Interviewer: The target is Protein Abitram from Dictyostelium discoideum: MRTLIERYYSQYYFIDTTITDPNLTEDQYVNQHTNELAVIGVAPSHPVLQQEISKIEFKENAINNEVSGVRKTGGFKLQSNTILCVITCSNGKEYFLRSCIKGKLLEINKELINNPSLLKTNHATSGFLAIVEPMIKDKFMENPGLIKFEEYHKLRNIPIQKGPVFLKDNTNDED

The starting nanobody, numbered sequentially like the target, is: EVQLVESGGGLVQPGGSLRLSCAASGFTFSEYWMYWVRQAPGKGLEWVSSISPRGGYTKYPDSVKGRFTISRDNAKNTLYLQMNSLRPEDTAVYYCAKGTDSFEFTYGSYDMDVRGQGTLVTVSS

Modelled complex:
Amino acid sequence: MRTLIERYYSQYYFIDTTITDPNLTEDQYVNQHTNELAVIGVAPSHPVLQQEISKIEFKENAINNEVSGVRKTGGFKLQSNTILCVITCSNGKEYFLRSCIKGKLLEINKELINNPSLLKTNHATSGFLAIVEPMIKDKFMENPGLIKFEEYHKLRNIPIQKGPVFLKDNTNDED
Amino acid sequence: EVQLVESGGGLVQPGGSLRLSCAASGFTFSEYWMYWVRQAPGKGLEWVSSISPRGGYTKYPDSVKGRFTISRDNAKNTLYLQMNSLRPEDTAVYYCAKGTDSFEFTYGSYDMDVRGQGTLVTVSS
């Protein structure tokens, strides 16, 4: 039986092609909904998920883009490598999360500002980073650094789980 | 006007160490990504290191990783490069560079402003 994500989303991962160190897996997910909008977040392999997060700061342009009640043309335009936020960890390490795709920023997840732990405990759900309207909808794989779900799991040597998914167990033991 | 003044270069034997400094002025140093780049004789500019505005993120190419350490002192508007285990292939003029507001960093897009005269590092027996 397929999960809700498998039914309604095309799943991709963003790999920073400039990083050749196999231990630096600052990967992000890109889940494109059947309505063509993309949800961007942190992949389970990302090292920030093993860190104590002190704060998450979005770039000023990303914050100012989300204007309640009014949508105008010319929203914040993104390249795939555009930085959307910086995560500061308790030890002073920083991580930068990116748009992953070329497009227009529709929304950031402002709940991460007040509750950074959502990124770790709910990274694939309420801890998403942003929603982006892709510029290249019919040639989505032309975004650099983007690979498909099966290729990602092979690349990172992560087995693909078959059968029912027990979502409660995935969230209970993470801080 | 943006000014970047490199110092600390010199002649050193293989296996030796040097610490380079870059004095920055004419901009709010703490708001920008900073970089070290180098140019060996007859070659183009090669990226050597990156550091985030607050110093919490550093990055190196494989050629120098584990040997070189970038740091910054935002109170003194100064960028540093600690170079250990130097090799003859590290011989180059070293420049510091100021990043831009575009947030295009070391990922193959080099919006880096190189302005100084550089400091020469020669690694030779």
């Amino acid at each position: 039986m397929r999960t809700l994500i498998e039914r309604y989303y095309s799943q991709y991962y963003f790999i920073d092609t400039t990083i050749t160190d196999p231990n630096l897996t600052e990967d992000q997910y890109v889940n494109q909904h059947t309505n063509e909008l993309a949800v961007i977040g942190v992949a389970p392999s990302h090292p920030v998920l093993q860190q104590e997060i002190s704060k998450i700061e979005f770039k000023e342009n990303a914050i100012n883009n989300e204007v309640s009640g009014v949508r105008k043309t010319g929203g914040f335009k993104l390249q795939s490598n555009t930085i959307l936020c910086v995560i500061t960890c308790s030890n002073g390490k920083e991580y930068f999360l990116r748009s992953c795709i070329k497009g227009k920023l529709l929304e950031i997840n402002k709940e991460l500002i007040n509750n950074p732990s959502l990124l770790k405990t709910n990274h694939a759900t309420s801890g998403f980073l942003a929603i982006v309207e892709p510029m290249i909808k019919d040639k989505f794989m032309e975004n650099p650094g983007l690979i498909k779900f099966e290729e990602y799991h092979k690349l990172r040597n992560i087995p693909i789980q078959k059968g029912p998914v027990f979502l409660k167990d995935n969230t209970n033991d993470e801080d | 006007e943006v000014q970047l003044v490199e110092s600390g270069g010199g002649l050193v034997q293989p296996g030796g160490s040097l610490r380079l400094s870059c004095a920055a002025s004419g901009f709010t140093f703490s708001e920008y990504w900073m970089y070290w780049v180098r140019q060996a004789p007859g070659k183009g500019l090669e990226w050597v290191s990156s550091i985030s505005p607050r110093g919490g993120y550093t990055k190196y190419p494989d050629s120098v990783k584990g040997r070189f350490t970038i740091s910054r002192d935002n109170a003194k508007n100064t960028l540093y490069l600690q170079m250990n285990s130097l090799r003859p292939e590290d011989t180059a003029v070293y420049y510091c560079a100021k990043g831009t507001d575009s947030f295009e960093f070391t990922y193959g897009s080099y919006d880096m402003d190189v302005r100084g005269q550089g400091t020469l590092v020669t690694v030779s027996s």

Designer: All structures and binding effects here, however believable, are computed rather than measured.

Interviewer: What does S50E/F103L/F105Y do to the binder's CDR2 and CDR3?

Designer: The start has no reliable pose, so the old residues have no assignable contacts. This design ranks just as poorly and also finds no settled position. The start remains the reference, our best so far.

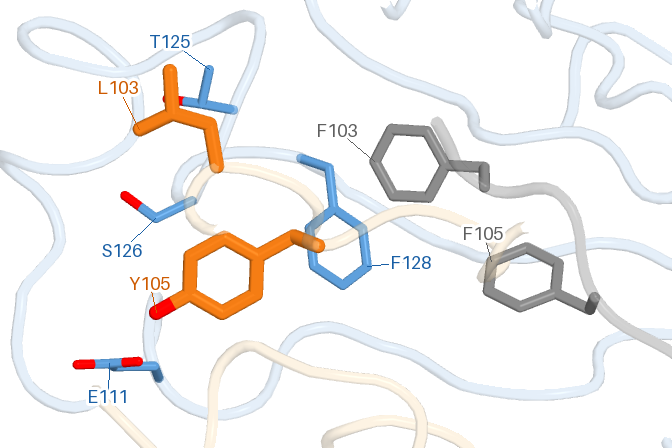
F103L/F105Y is shown near target E111, T125 and F128, with old side chains gray, new ones orange and target residues blue. The close-ups each come from a single predicted structure, whose polar contacts are dashed; the text counts only contacts that most of the models share.

Interviewer: And G56N/K59N/Y107W, in the same loops?

Designer: Again the old contacts are unknown. The predicted effect is neutral, and the placement stays too uncertain to interpret.

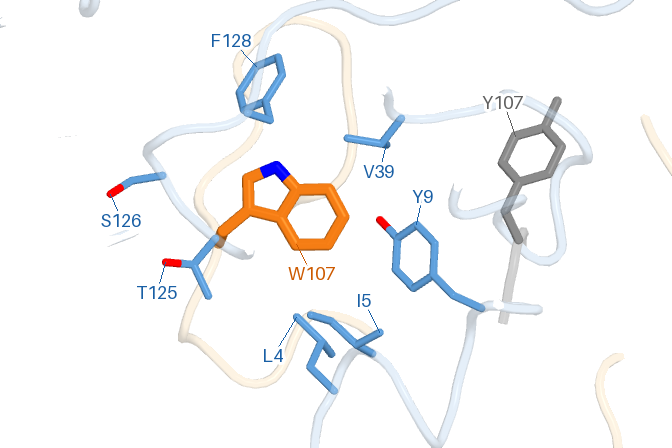
Y107W is shown with target L4, Y9 and F128.

Interviewer: What about F103W/F105Y?

Designer: Neither CDR3 phenylalanine has a known partner. This design ranks far better and becomes the reference. Binder W103 lies against target E57, F58, K59, I83, C85 and V86, while Y105 meets target I83 and R98. The larger indole probably anchors the loop on this partly hydrophobic patch, though neither mutation is tested alone.

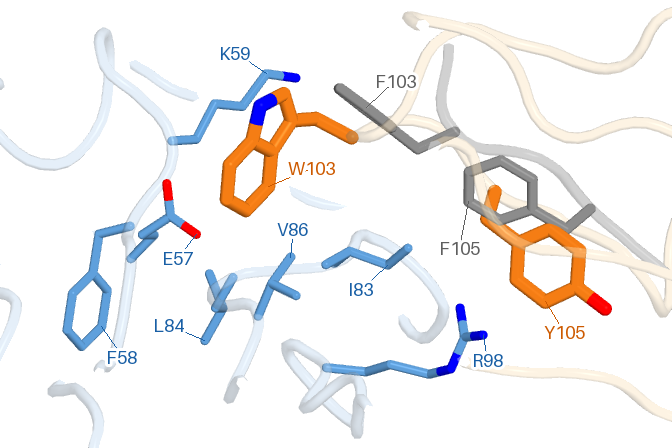
F103W/F105Y is shown with target F58, I83, V86 and R98.

Interviewer: How does S50E/T100S/S102T fare?

Designer: Binder S50 and T100 make no lasting contact, and S102 grazes target I83 and F96. The design ranks about the same, so the reference stays. None of the new residues engages the target. Binder Y107 gains a backbone hydrogen bond to target N81, while binder K59 loses its bonds to target D16 and T18, perhaps an even trade.

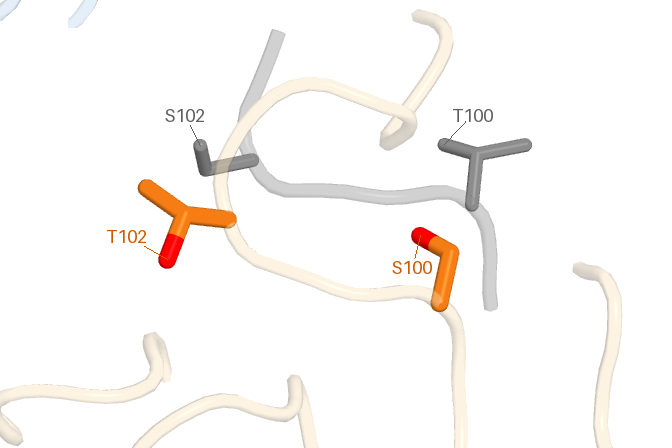
T100S/S102T is shown with no target residue close enough to draw.

Interviewer: And S50E/Y105T/T106D?

Designer: Binder S50 has no steady partner, Y105 rests on target I83 and R98, and T106 brushes target N81. The design scores slightly above the reference and replaces it. None of the new residues holds a contact, so the small gain is unexplained, but a ring at 105 appears dispensable.

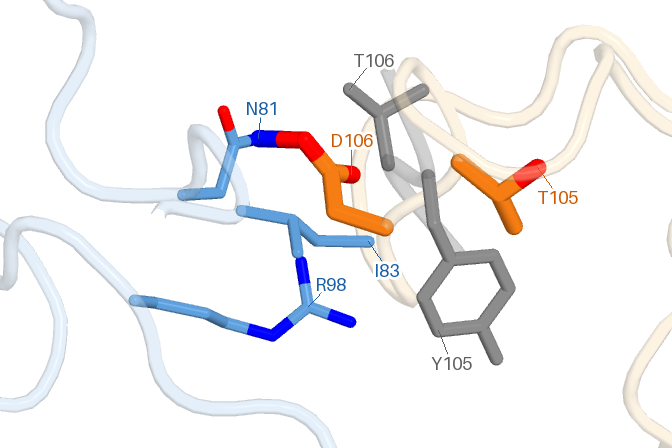
Y105T/T106D is shown with target N81, I83 and R98.

Interviewer: What happens with T105D/Y107W?

Designer: Neither old CDR3 residue touches the target consistently. The design ranks far worse and has no dependable pose. Aspartate between binder E104 and D106 may crowd too much negative charge together, though the bulkier tryptophan could also contribute.

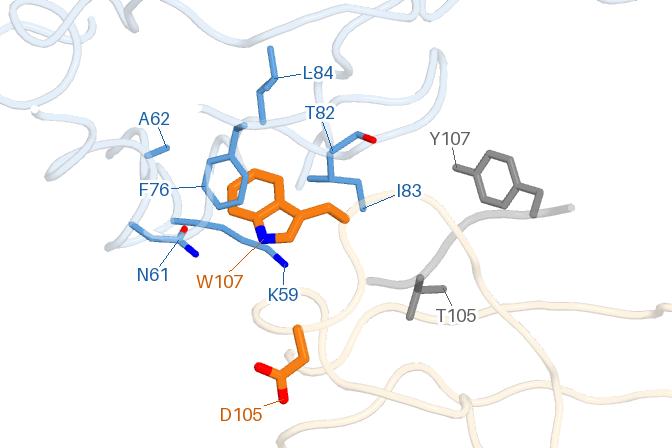
T105D/Y107W is shown with target K59, F76 and I83.

Interviewer: And W103F/D106Y?

Designer: Binder W103 sits against target F58, K59, I83, C85 and V86, whereas D106 has no regular partner. The predicted effect is strongly negative, and the binder loses its defined position. Phenylalanine may be too small to anchor the loop, but its effect cannot be separated from that of D106Y.

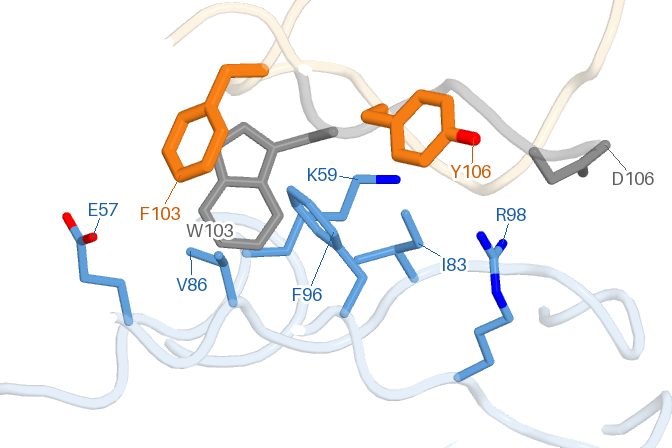
W103F/D106Y is shown with target K59, I83, V86 and R98.

Interviewer: What about G55Y/K59T/W103D?

Designer: In CDR2, G55 skims target E94, and binder K59 forms a salt bridge with target D16, hydrogen-bonds to T18 and touches I19. Binder W103 covers the patch around target I83. This is expected to be a far weaker binder, and no convincing pose emerges. Removing a charge pair while putting a carboxylate on a hydrophobic patch is plausibly costly.

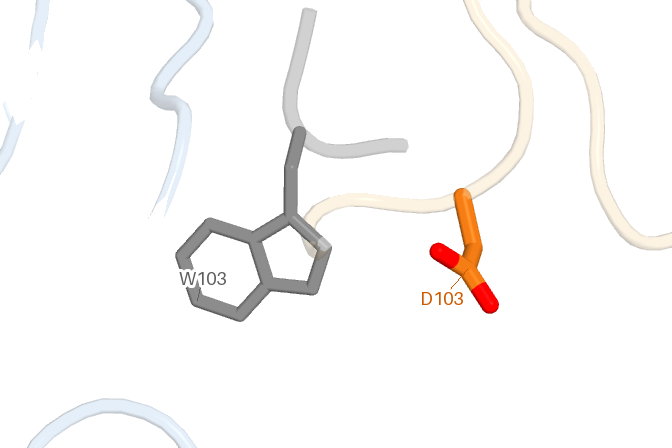
W103D is shown with no target residue in drawing range.

Interviewer: What does D101S do alone?

Designer: Binder D101, in CDR3, lacks a stable contact. The mutation is predicted to be neutral and is not kept. Serine finds no partner either. Binder D106 gains a salt bridge to target K59 as binder K59 loses its own to target D16, changes that may cancel.

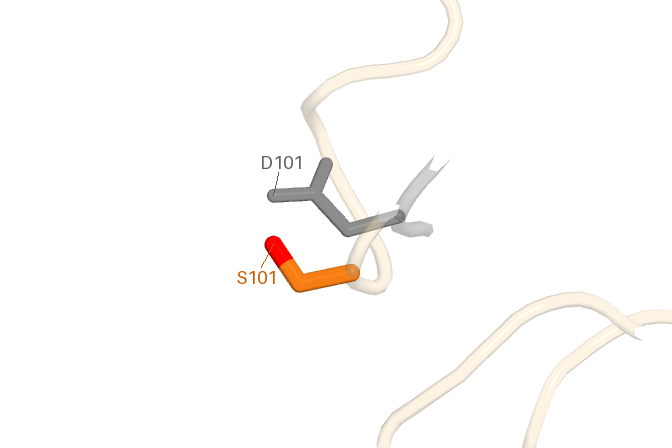
D101S is shown with no target residue nearby.

Interviewer: And T100S/Y110A?

Designer: Neither CDR3 residue has a steady hold on the target. The design ranks level with the reference, which stays. The replacements make no lasting contacts, but the pose shifts. Framework K65 gains a salt bridge to target D21, possibly offsetting the lost bridge to target D16 and reduced packing by binder W103.

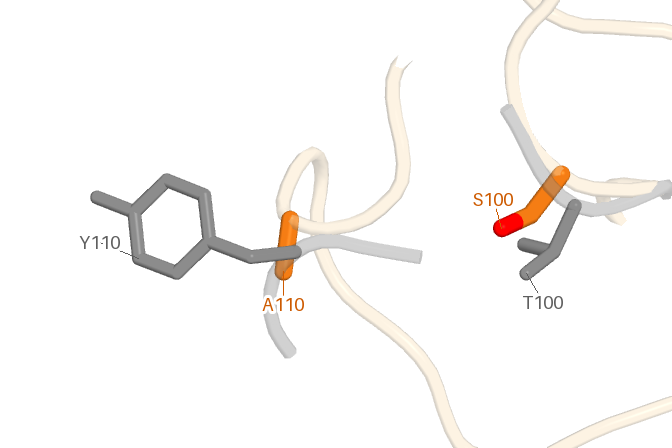
T100S/Y110A is shown without target residues, none being close.

Interviewer: How about S102F/T105S/Y107W, all in CDR3?

Designer: Binder S102 only brushes target I83, and T105 and Y107 have no firm contacts. The design ranks better and becomes the reference. F102 now lies on target V86 and F96, and S105 touches target N81 and hydrogen-bonds to R98. Binder W107 covers target F14, N81 and R98, with a backbone hydrogen bond to N81. The rings probably extend the buried surface on both sides of W103. Since Y107W also appears in two rejected designs, any benefit from it seems to depend on context.

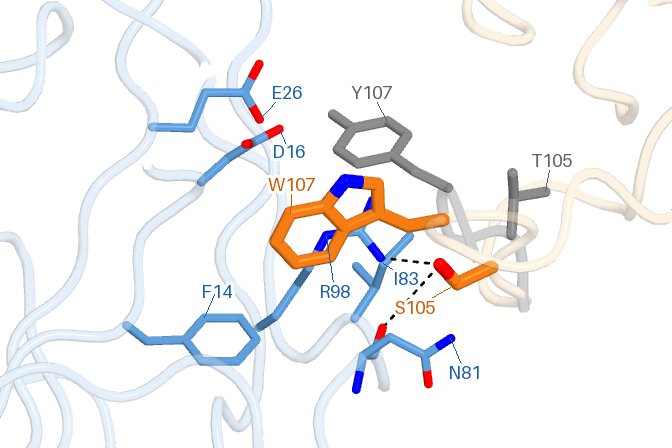
T105S/Y107W is shown with target F14, N81 and R98.

Interviewer: What follows from E31K/F102S/W107Y?

Designer: E31, in CDR1, has no consistent partner, while binder F102 and W107 make the contacts just described. The design scores below the reference. The pose moves, S102 holds no contact, and Y107 merely grazes target Q79. Salt bridges form to target E94 and D16, but apparently cannot replace the lost aromatic packing.

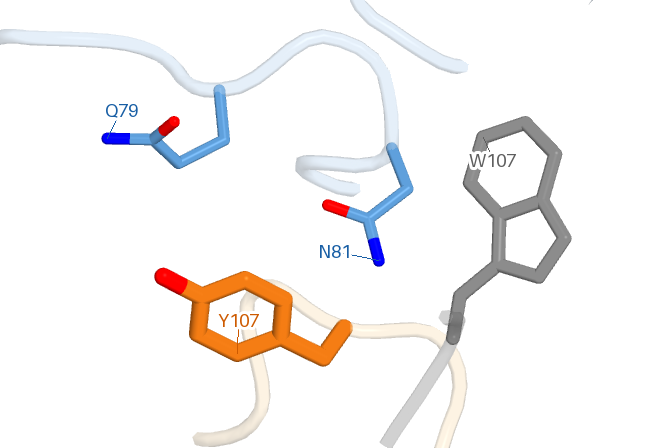
W107Y is shown with target Q79 and N81.

Interviewer: And W33M/G56R/W103F, one in each CDR?

Designer: Binder W33 rests on target F96, the G56 backbone hydrogen-bonds to target E94, and W103 contacts target F58, K59, I83 and C85. The combination is predicted to be strongly deleterious. In a shifted pose, M33 still meets target F96, R56 touches target E94 without those hydrogen bonds, and F103 hardly reaches target E57 and K59. Losing both the anchor and the close backbone pairing probably outweighs new salt bridges elsewhere.

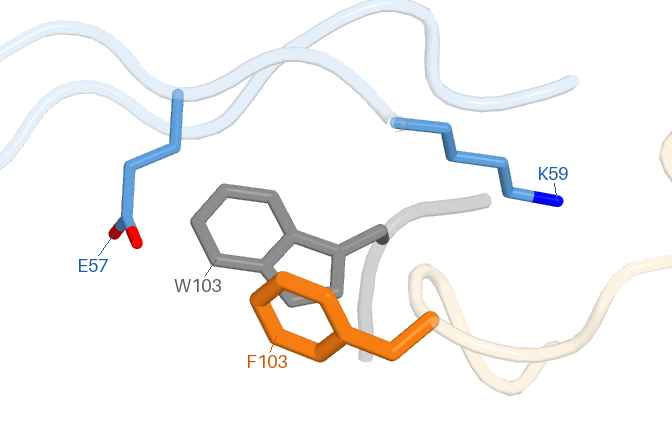
W103F is shown with target E57 and K59.

Interviewer: What about F102S/W103F/W107Y?

Designer: The three old rings span the target from V86 and F96, across I83, to N81 and R98. The design ranks far worse, with no trustworthy pose. Shrinking all three likely removes the core of the CDR3 interface.

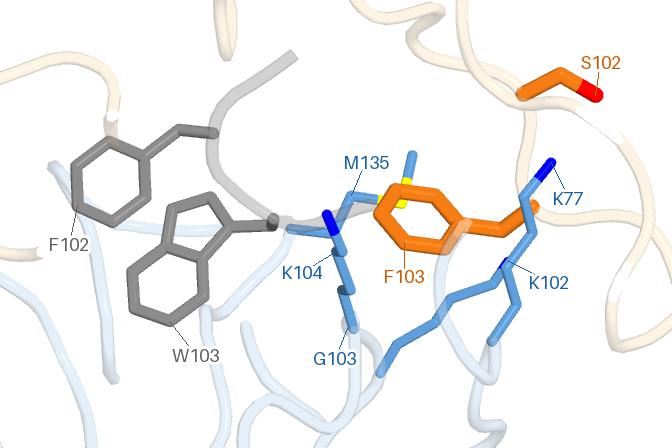
F102S/W103F is shown with target K77, K102 and M135.

Interviewer: And E31K/T100S/D106T/Y110A?

Designer: None of these CDR1 and CDR3 residues keeps a target contact. The design is expected to be a stronger binder and becomes the reference. The new residues have no steady partners either, but binder R54 gains a salt bridge to target E94, and binder K59 bonds to target D16 and T18. Less negative charge may suit these acidic target residues, or the loops may settle differently. No single mutation can take the credit.

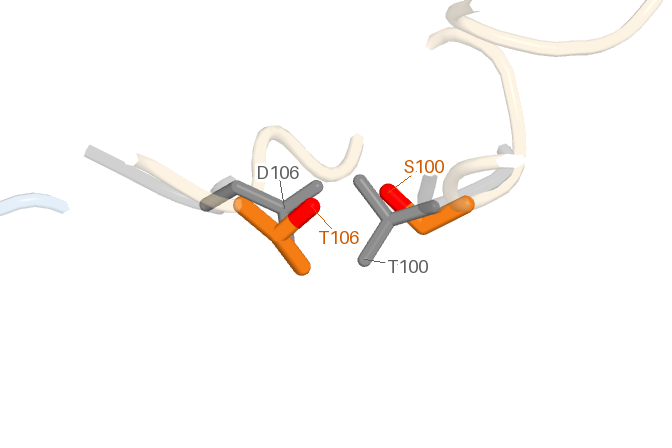
T100S/D106T is shown with no target residue near enough to include.

Interviewer: What does S105Y do?

Designer: Binder S105 now only lightly touches target I83 and R98. The predicted effect is negative, so serine stays. Tyrosine packs against both residues, but binder R54 loses its bridge to target E94, and binder Y57 loses its hold on target E26. Although tolerated earlier, a ring here may disturb CDR2's seating now that CDR3 is bulkier.

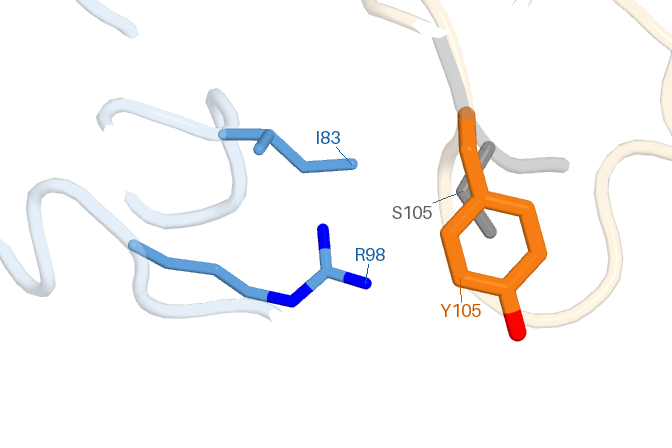
S105Y is shown with target I83 and R98.

Interviewer: Which design is best overall?

Designer: The one carrying E31K/S50E/T100S/S102F/F103W/F105S/Y107W/Y110A, with position 106 back to threonine. It ranks far better than the start, and its interface is predicted with moderate confidence: EVQLVESGGGLVQPGGSLRLSCAASGFTFSKYWMYWVRQAPGKGLEWVSEISPRGGYTKYPDSVKGRFTISRDNAKNTLYLQMNSLRPEDTAVYYCAKGSDFWESTWGSADMDVRGQGTLVTVSS

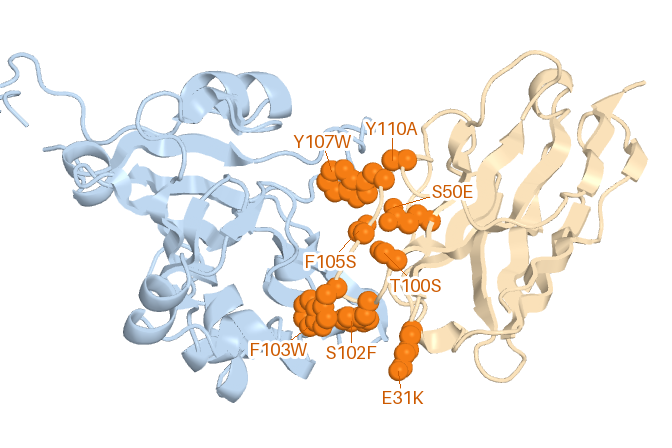
The final complex shows the target in pale blue and the binder in pale orange, with side chains that differ from the start as orange spheres.

Interviewer: What does this target want from a binder?

Designer: The predictions favor three CDR3 aromatics: W103 on the target patch around F58, I83 and C85, F102 on target V86 and F96, and W107 by target N81 and R98. Between them, they favor a small, neutral residue at 105.

Around that core, the modelled interface keeps W33 on target F96, the G56 backbone against target E94, and Y57 on target E26. Charges are largely complementary: binder R54 pairs with target E57 and E94, binder K59 with target D16, binder K65 with target D21, and binder E104 with target K59. Several of these positions are never varied.

The predictions disfavor tyrosine at 105 beside the three aromatics and, judging only from combined mutations, shrinking those rings, placing aspartate at 103 or 105, or giving up glycine at 56.